# Nanobody design against a thioredoxin family protein

The target is a thioredoxin family protein from Bacteroidota.

Target sequence: MTTEMLQLTLDATASSKAILVYFFSDHCAPCQSLRPKVDALLKEEFPQMKLMLIDSEKHPEVTAHFQVFANPTLLVYFEGHEHYRLSKYVSIPQLETAVERPYSLLFDN

Starting nanobody, numbered sequentially along the chain: EVQLVESGGGLVQTGDSLRLSCAASGSDVGLTSNAWFRQAPGKQRELVARVGIAGYTKYADFAKVRFTISRDTAKQTVYLQMSSLRPEDTAVYYCAVRQEAVRYWGQGTQVTVSS

Folding the sequences together gives this model.
Amino acid sequence: MTTEMLQLTLDATASSKAILVYFFSDHCAPCQSLRPKVDALLKEEFPQMKLMLIDSEKHPEVTAHFQVFANPTLLVYFEGHEHYRLSKYVSIPQLETAVERPYSLLFDN
Amino acid sequence: EVQLVESGGGLVQTGDSLRLSCAASGSDVGLTSNAWFRQAPGKQRELVARVGIAGYTKYADFAKVRFTISRDTAKQTVYLQMSSLRPEDTAVYYCAVRQEAVRYWGQGTQVTVSS
Repeated sequence: MTTEMLQLTLDATASSKAILVYFFSDHCAPCQSLRPKVDALLKEEFPQMKLMLIDSEKHPEVTAHFQVFANPTLLVYFEGHEHYRLSKYVSIPQLETAVERPYSLLFDN
Repeated sequence: EVQLVESGGGLVQTGDSLRLSCAASGSDVGLTSNAWFRQAPGKQRELVARVGIAGYTKYADFAKVRFTISRDTAKQTVYLQMSSLRPEDTAVYYCAVRQEAVRYWGQGTQVTVSS
């Protein structure tokens, strides 16, 4: 059975050229410290990449579908396909490196 | 502490070439994204060129043919090679580095292109 949030997430990943799906919880201090760094990276370097936030505690059906087992987890999607994921020990340089090539091919020629 | 020092600016004539250098310390040029911006008097600072961590480049439309960004990790230096300079290229040129979530700026170097 597909819930409303799961359907919204599936639609967003399928329809967006570039989207980052960010799994977090209110009980995850690393998630709170990481979020503004991700926001800055996307705004300044990847402004055409969308960001979708999933509260893992409120939406276990979404975490189950995408096989997310830790917070934070970031799923990197391009054109409906997961290209990369980072969990637990998320590094902004590693995220930037993972996004740079496919983003450039889609948007910068 | 990240520090960026631009050099290589000056007064040149229309049609000349000029190479700007940005010496970086406190960061690793090969592990950061790097950019050149410029600001003419009374105008907003605008991107000229950038190179990402993985080496992919982006240029402003005015720079795509005439300017080339590069970096030398051994010297910890980022370059902007400018050719076919025009009076409208007159500006203060700023080096920038993104280390993690923070962008750092140099103090700028003046480029003046005369007719």

All structures and binding effects described here are computed predictions rather than measurements.

1. Problem: The starting nanobody is the first baseline. Its G52, in CDR2, only grazes target E100. What does G52->S do? Solution: The variant is less likely to bind, by the model, and is dropped. No reliable pose emerges to explain why, though there may be little room here for a side chain.

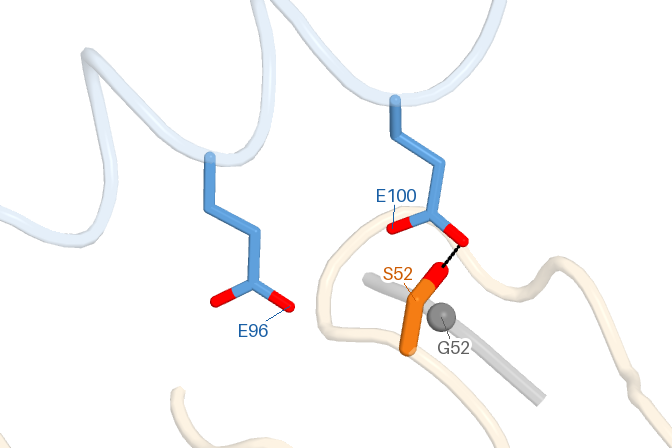
G52->S near target E96 and E100, with the old residue in gray, the new one in orange and the target's residues in blue. Each close-up shows one of several predicted models, with close polar atoms joined by dashes; the discussion ignores those that don't recur across predictions.

2. Problem: In CDR2, Y56 lies against target E100, R101 and S104, hydrogen bonding to R101 and, through its backbone, to E100. In CDR3, A101 rests on target K37. How do Y56->H and A101->H fare together? Solution: The model finds binding less likely, so the baseline stays. The variant's placement is uncertain, and neither histidine can be blamed alone.

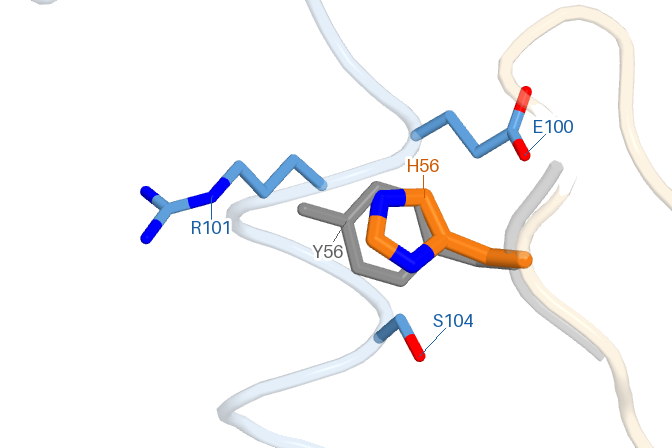
Y56->H, overlaid on the baseline pose, with target E100, R101 and S104.

3. Problem: Y56->F keeps the ring that lies on target E100, R101 and S104 but removes its hydroxyl. Does that matter? Solution: Binding is about as likely as before, by the model, and tyrosine stays. F56 retains the packing and backbone bond while losing the hydrogen bond to target R101, which therefore seems to contribute little.

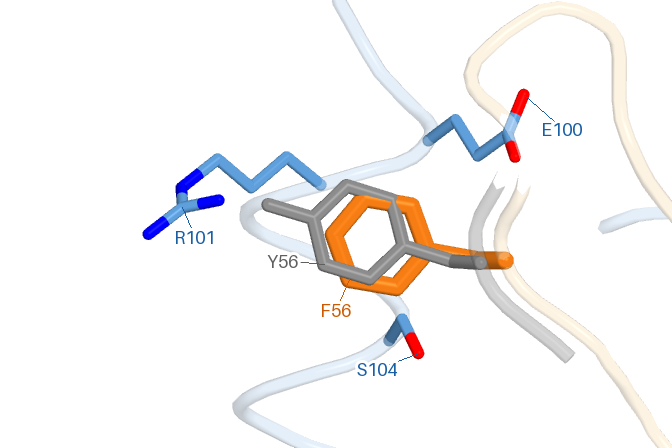
Y56->F beside target E100, R101 and S104.

4. Problem: What if Y56->N replaces that same packing ring with a small polar amide? Solution: By the model, this design is less likely to bind, and it is set aside. It has no dependable pose, but comparison with phenylalanine suggests that the broad, hydrophobic ring is the useful part of tyrosine.

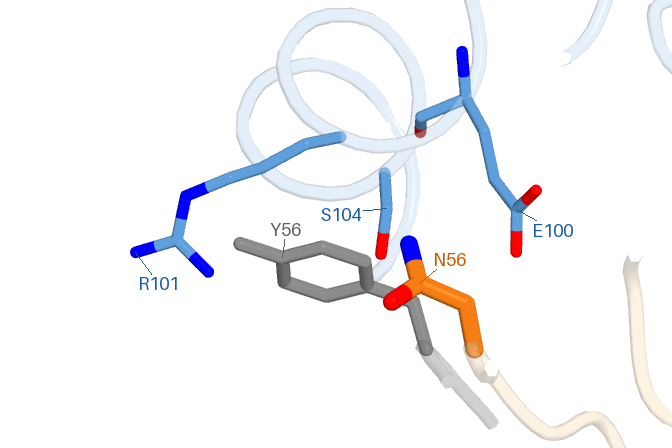
Y56->N beside target E100, R101 and S104.

5. Problem: R50, in CDR2, forms a salt bridge with target E45. What follows from R50->K? Solution: The modelled likelihood of binding is essentially unchanged, and the baseline keeps arginine. Lysine makes the same bridge, so either positive side chain appears to serve.

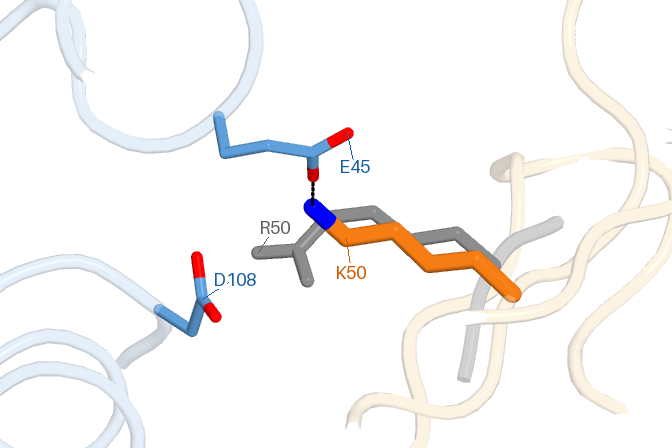
R50->K with target E45 and D108.

6. Problem: A54, in CDR2, touches target E100 and bonds to it through the backbone. The nanobody's own E100, in CDR3, brushes target I92. What do A54->E and E100->D do? Solution: The pair is more likely to bind, by the model, and becomes the baseline. E54 keeps alanine's contacts and also reaches target T97, while D100 skims target I92 and P93. Binder R50 and R103 gain packing against target E45 and E44, respectively. The added contact may explain the gain, but neither swap is tested alone.

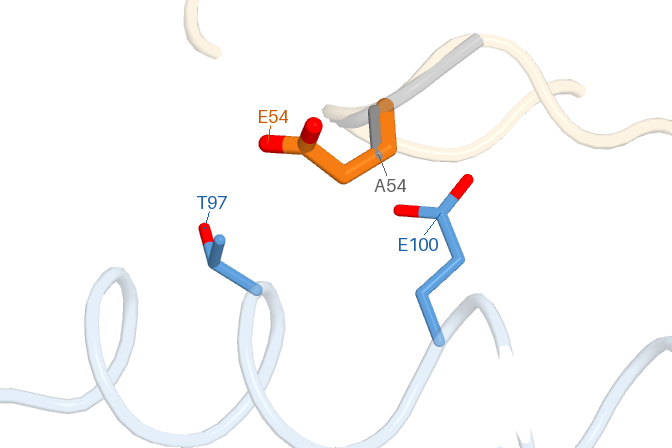
A54->E beside target T97 and E100.

7. Problem: K58, in CDR2, lies against target D108 in a salt bridge. How does K58->R compare? Solution: Binding becomes more likely in the model, and R58 is carried forward. It preserves the contacts with target D108 and adds a hydrogen bond to the backbone of target E45. Arginine's forked tip, rich in hydrogen bond donors, probably lets it serve both partners.

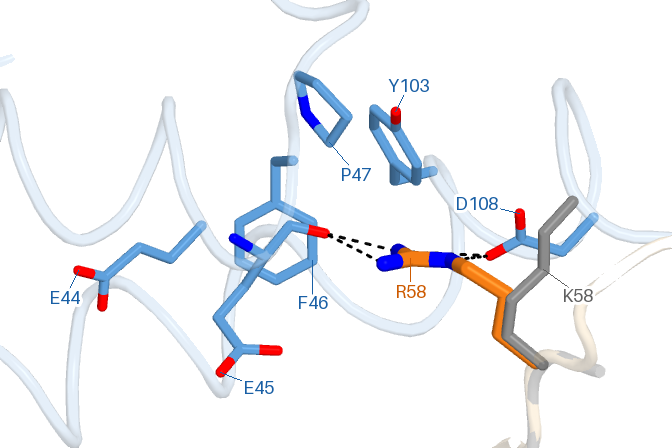
K58->R among target E44, E45, F46, P47, Y103 and D108.

8. Problem: In CDR3, R98 presses against target E44 and E45 and forms salt bridges with both, while D100 skims target I92 and P93. What happens with R98->Y and D100->F? Solution: The model makes this variant far less likely to bind, and both swaps are discarded. No trustworthy pose results. Losing the positive charge beside the glutamates is a plausible cause, although the bulky F100 could contribute.

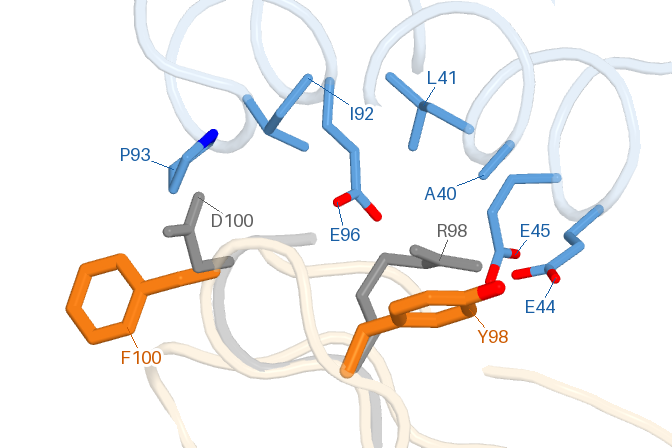
R98->Y and D100->F, overlaid on the baseline pose, near target E44, E45, I92 and P93.

9. Problem: Binder E54 contacts target T97 and E100, with a backbone hydrogen bond to the latter. What does E54->P do? Solution: Predicted binding is far less likely, so glutamate stays. P54 touches only target T97, and binder I53, G55 and Y56 also lose their backbone bonds to target E100. Proline lacks a backbone NH and restricts loop shape, which probably disrupts the whole stretch. New salt bridges from binder R50 and R58 to target E100, and R58 packing against target Y103, do not compensate.

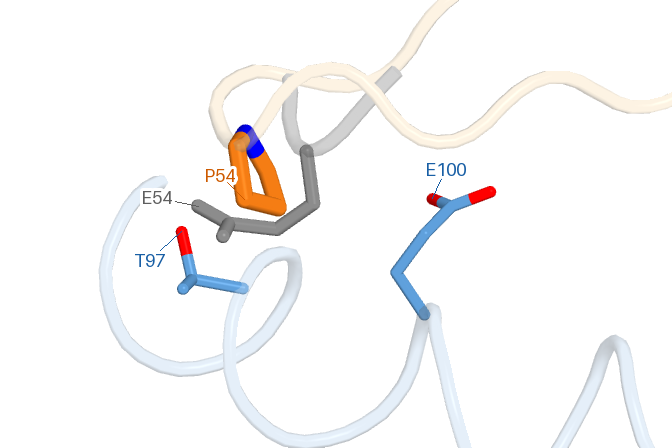
E54->P beside target T97 and E100.

10. Problem: Binder R50 now forms salt bridges with target E45 and E96, and binder R98 with target E44 and E45. How do R50->L and R98->E fare? Solution: They leave the design far less likely to bind, by the model, and neither is kept. The pose is unresolved. Removing one positive charge and reversing another probably suits this acidic patch poorly, though their effects cannot be separated.

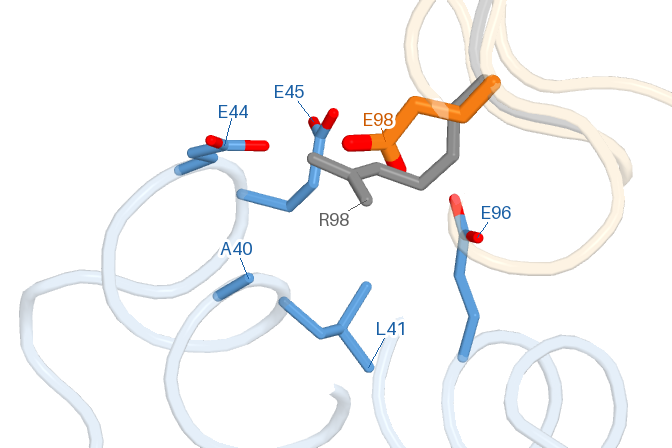
R98->E, overlaid on the baseline pose, near target E44, E45 and E96.

11. Problem: R98->L alone puts a hydrophobic side chain in place of the arginine that engages target E44 and E45. What results? Solution: By the model, binding is far less likely, and R98 remains. The complex cannot be placed with confidence. Leucine can pack but cannot form salt bridges, so this step points to a need for positive charge here.

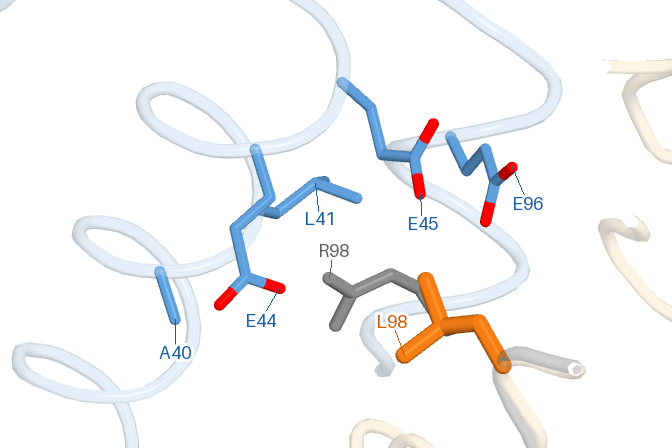
R98->L, overlaid on the baseline pose, near target A40, L41, E44 and E45.

12. Problem: V102, in CDR3, has no lasting contact with the target. What does V102->T do? Solution: The variant is more likely to bind, by the model, and becomes the baseline. T102 has no lasting contact either, so the contacts do not explain the gain.

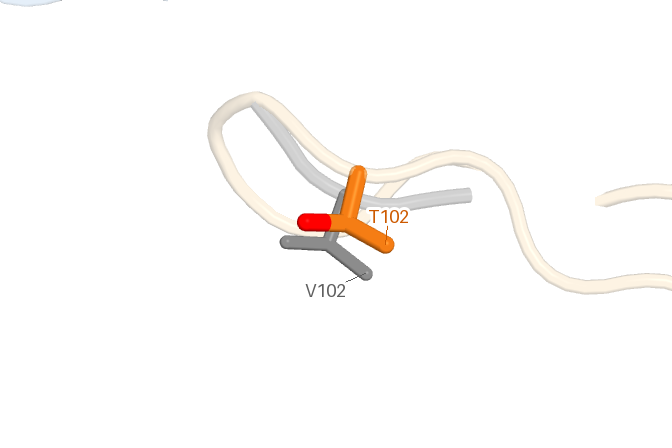
V102->T, with no target residue close enough to draw.

13. Problem: T32, in CDR1, hydrogen bonds to target E96. I53, in CDR2, rests on target P93 and E96 and makes a backbone bond to target E100. What comes of T32->V with I53->N? Solution: The model finds the pair far less likely to bind, and the baseline stands. V32 meets target P93 but loses the hydrogen bond, N53 keeps only its backbone bond, and binder R98 loses packing against target E45. Either swap could be responsible.

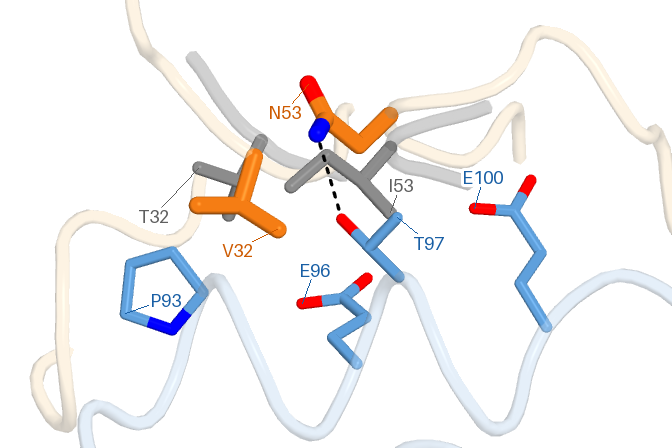
I53->N and T32->V with target P93, E96, T97 and E100.

14. Problem: What does I53->N do alone, replacing the side chain that rests on target P93 and E96? Solution: Binding is less likely, by the model, so isoleucine stays. N53 keeps the backbone bond and gains a hydrogen bond to target T97, apparently a poor exchange for hydrophobic packing. The loss is milder than in step 13, suggesting that T32->V adds harm in that combination.

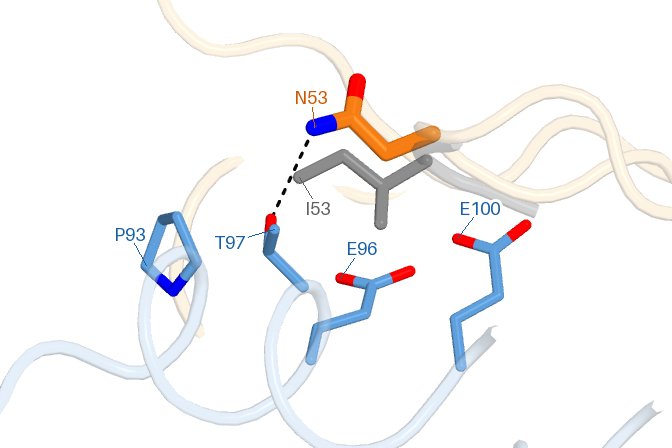
I53->N with target P93, E96, T97 and E100.

15. Problem: S33, in CDR1, hydrogen bonds to target E45 and E96. How does S33->G fare? Solution: This swap lowers the modelled likelihood of binding and is dropped. Glycine hardly reaches either glutamate. The lost hydroxyl bonds, perhaps with added loop flexibility, seem to outweigh a new salt bridge from binder R103 to target E44.

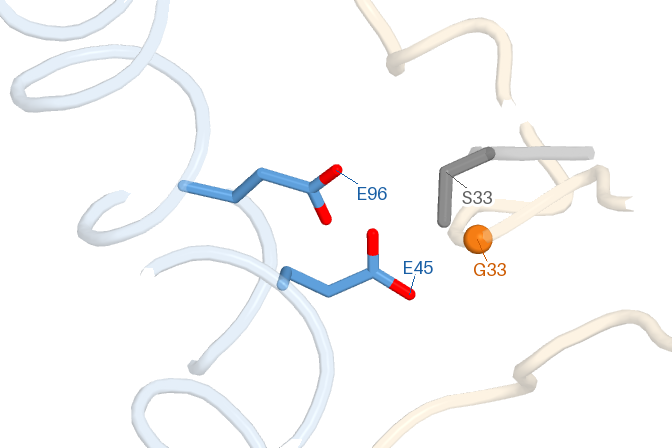
S33->G beside target E45 and E96.

16. Problem: Y56->K puts a flexible, positive side chain where the binder's ring meets target E100, R101 and S104. What is the effect? Solution: The design is far less likely to bind, by the model, and Y56 is retained. No reliable pose is found. Lysine lacks the flat surface shared by tyrosine and phenylalanine, and target R101 may repel it.

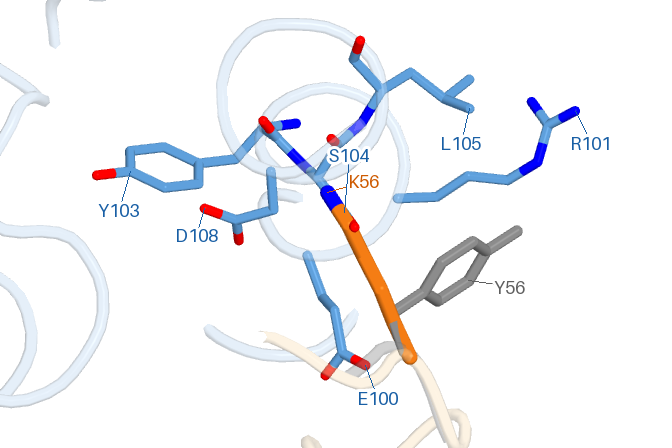
Y56->K, overlaid on the baseline pose, near target E100, R101, S104 and D108.

17. Problem: In CDR1, L31 makes no consistent target contact, and T32 hydrogen bonds to target E96. What do L31->I and T32->V do together? Solution: The model rates binding more likely, and both swaps enter the baseline. I31 still has no consistent contact, while V32 nestles against target I92, P93 and E96. Binder E54 gains a hydrogen bond to target T97 and binder D100 a salt bridge with target K37, though binder R103 loses packing against target E44. Valine may suit this hydrophobic patch when binder I53 is present, unlike in step 13, but I31 could also account for the difference.

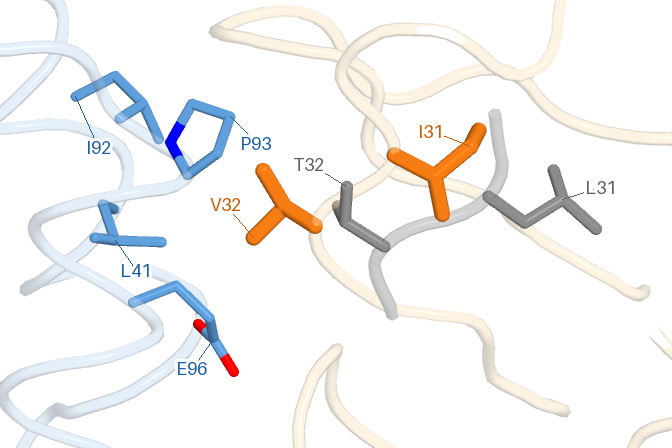
T32->V and L31->I with target L41, I92, P93 and E96.

18. Problem: Binder I53 now lies against target E96 and T97, still with its backbone bond to target E100. What does I53->N do on this baseline? Solution: It makes binding less likely, by the model, and is not kept. N53 holds only the backbone bond. Binder R50 loses its packing against target E45, and the new bonds made by binder E54 and D100 disappear, suggesting that isoleucine helps seat the surrounding loops.

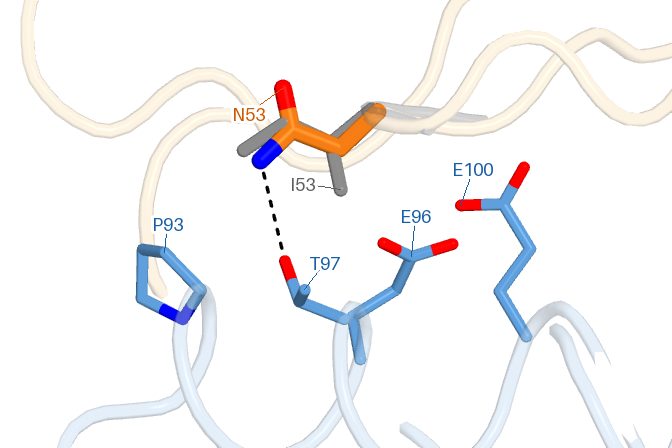
I53->N beside target P93, E96, T97 and E100.

19. Problem: N34, in CDR1, has no persistent target contact, while binder I53 lies against target E96 and T97. What about N34->M with I53->N? Solution: Modelled binding is far less likely, and the baseline holds. N53 again keeps only its backbone bond, binder E54 loses its hydrogen bond to target T97, and binder R103 gains a salt bridge with target E44. The larger drop than in step 18 implicates M34, but it makes no persistent target contact that would explain why.

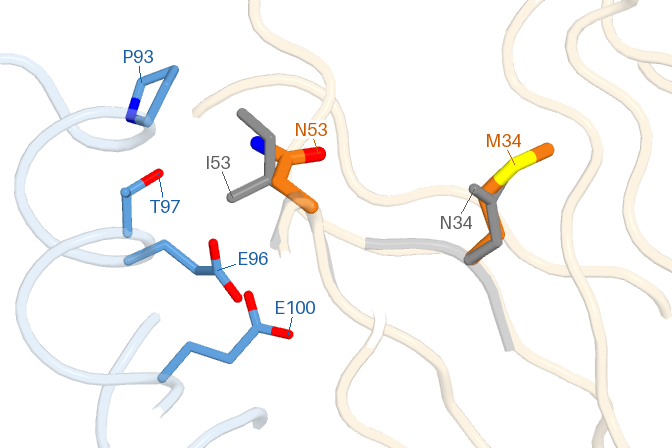
I53->N and N34->M with target P93, E96, T97 and E100.

The best design is the baseline from step 17, carrying L31->I, T32->V, A54->E, K58->R, E100->D and V102->T. By the model, it is far more likely to bind than the starting nanobody, and its interface is predicted with confidence.

Final sequence: EVQLVESGGGLVQTGDSLRLSCAASGSDVGIVSNAWFRQAPGKQRELVARVGIEGYTRYADFAKVRFTISRDTAKQTVYLQMSSLRPEDTAVYYCAVRQDATRYWGQGTQVTVSS

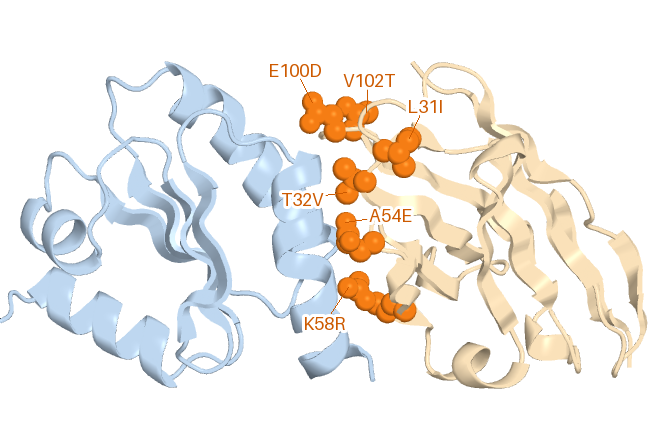
The whole final complex, with the target in pale blue, the binder in pale orange and the side chains that differ from the start as orange spheres.

The predictions favor a binder that meets this target's acidic residues with positive charge: R98 for target E44 and E45, arginine or lysine at position 50 for target E45, and arginine over lysine at position 58 for target D108 and the E45 backbone. Binder R103 and the hydroxyl of binder S33 also engage target E45.

They also favor a CDR2 backbone that hydrogen bonds to target E100 from positions 53 to 56, with hydrophobic isoleucine at 53 and a tyrosine or phenylalanine ring at 56. Binder V32 against target I92 and P93, binder E54 against target T97, and binder D100 against target K37 fit the final interface, although each, like binder I31, is supported only as part of a pair. Binder T102 is favored for reasons the contacts do not show.

The changes to avoid in the binder, by these predictions, are removing the positive charge at 98, proline at 54, asparagine at 53, asparagine or lysine at 56, glycine at 33, serine at 52 and, at least alongside N53, methionine at 34.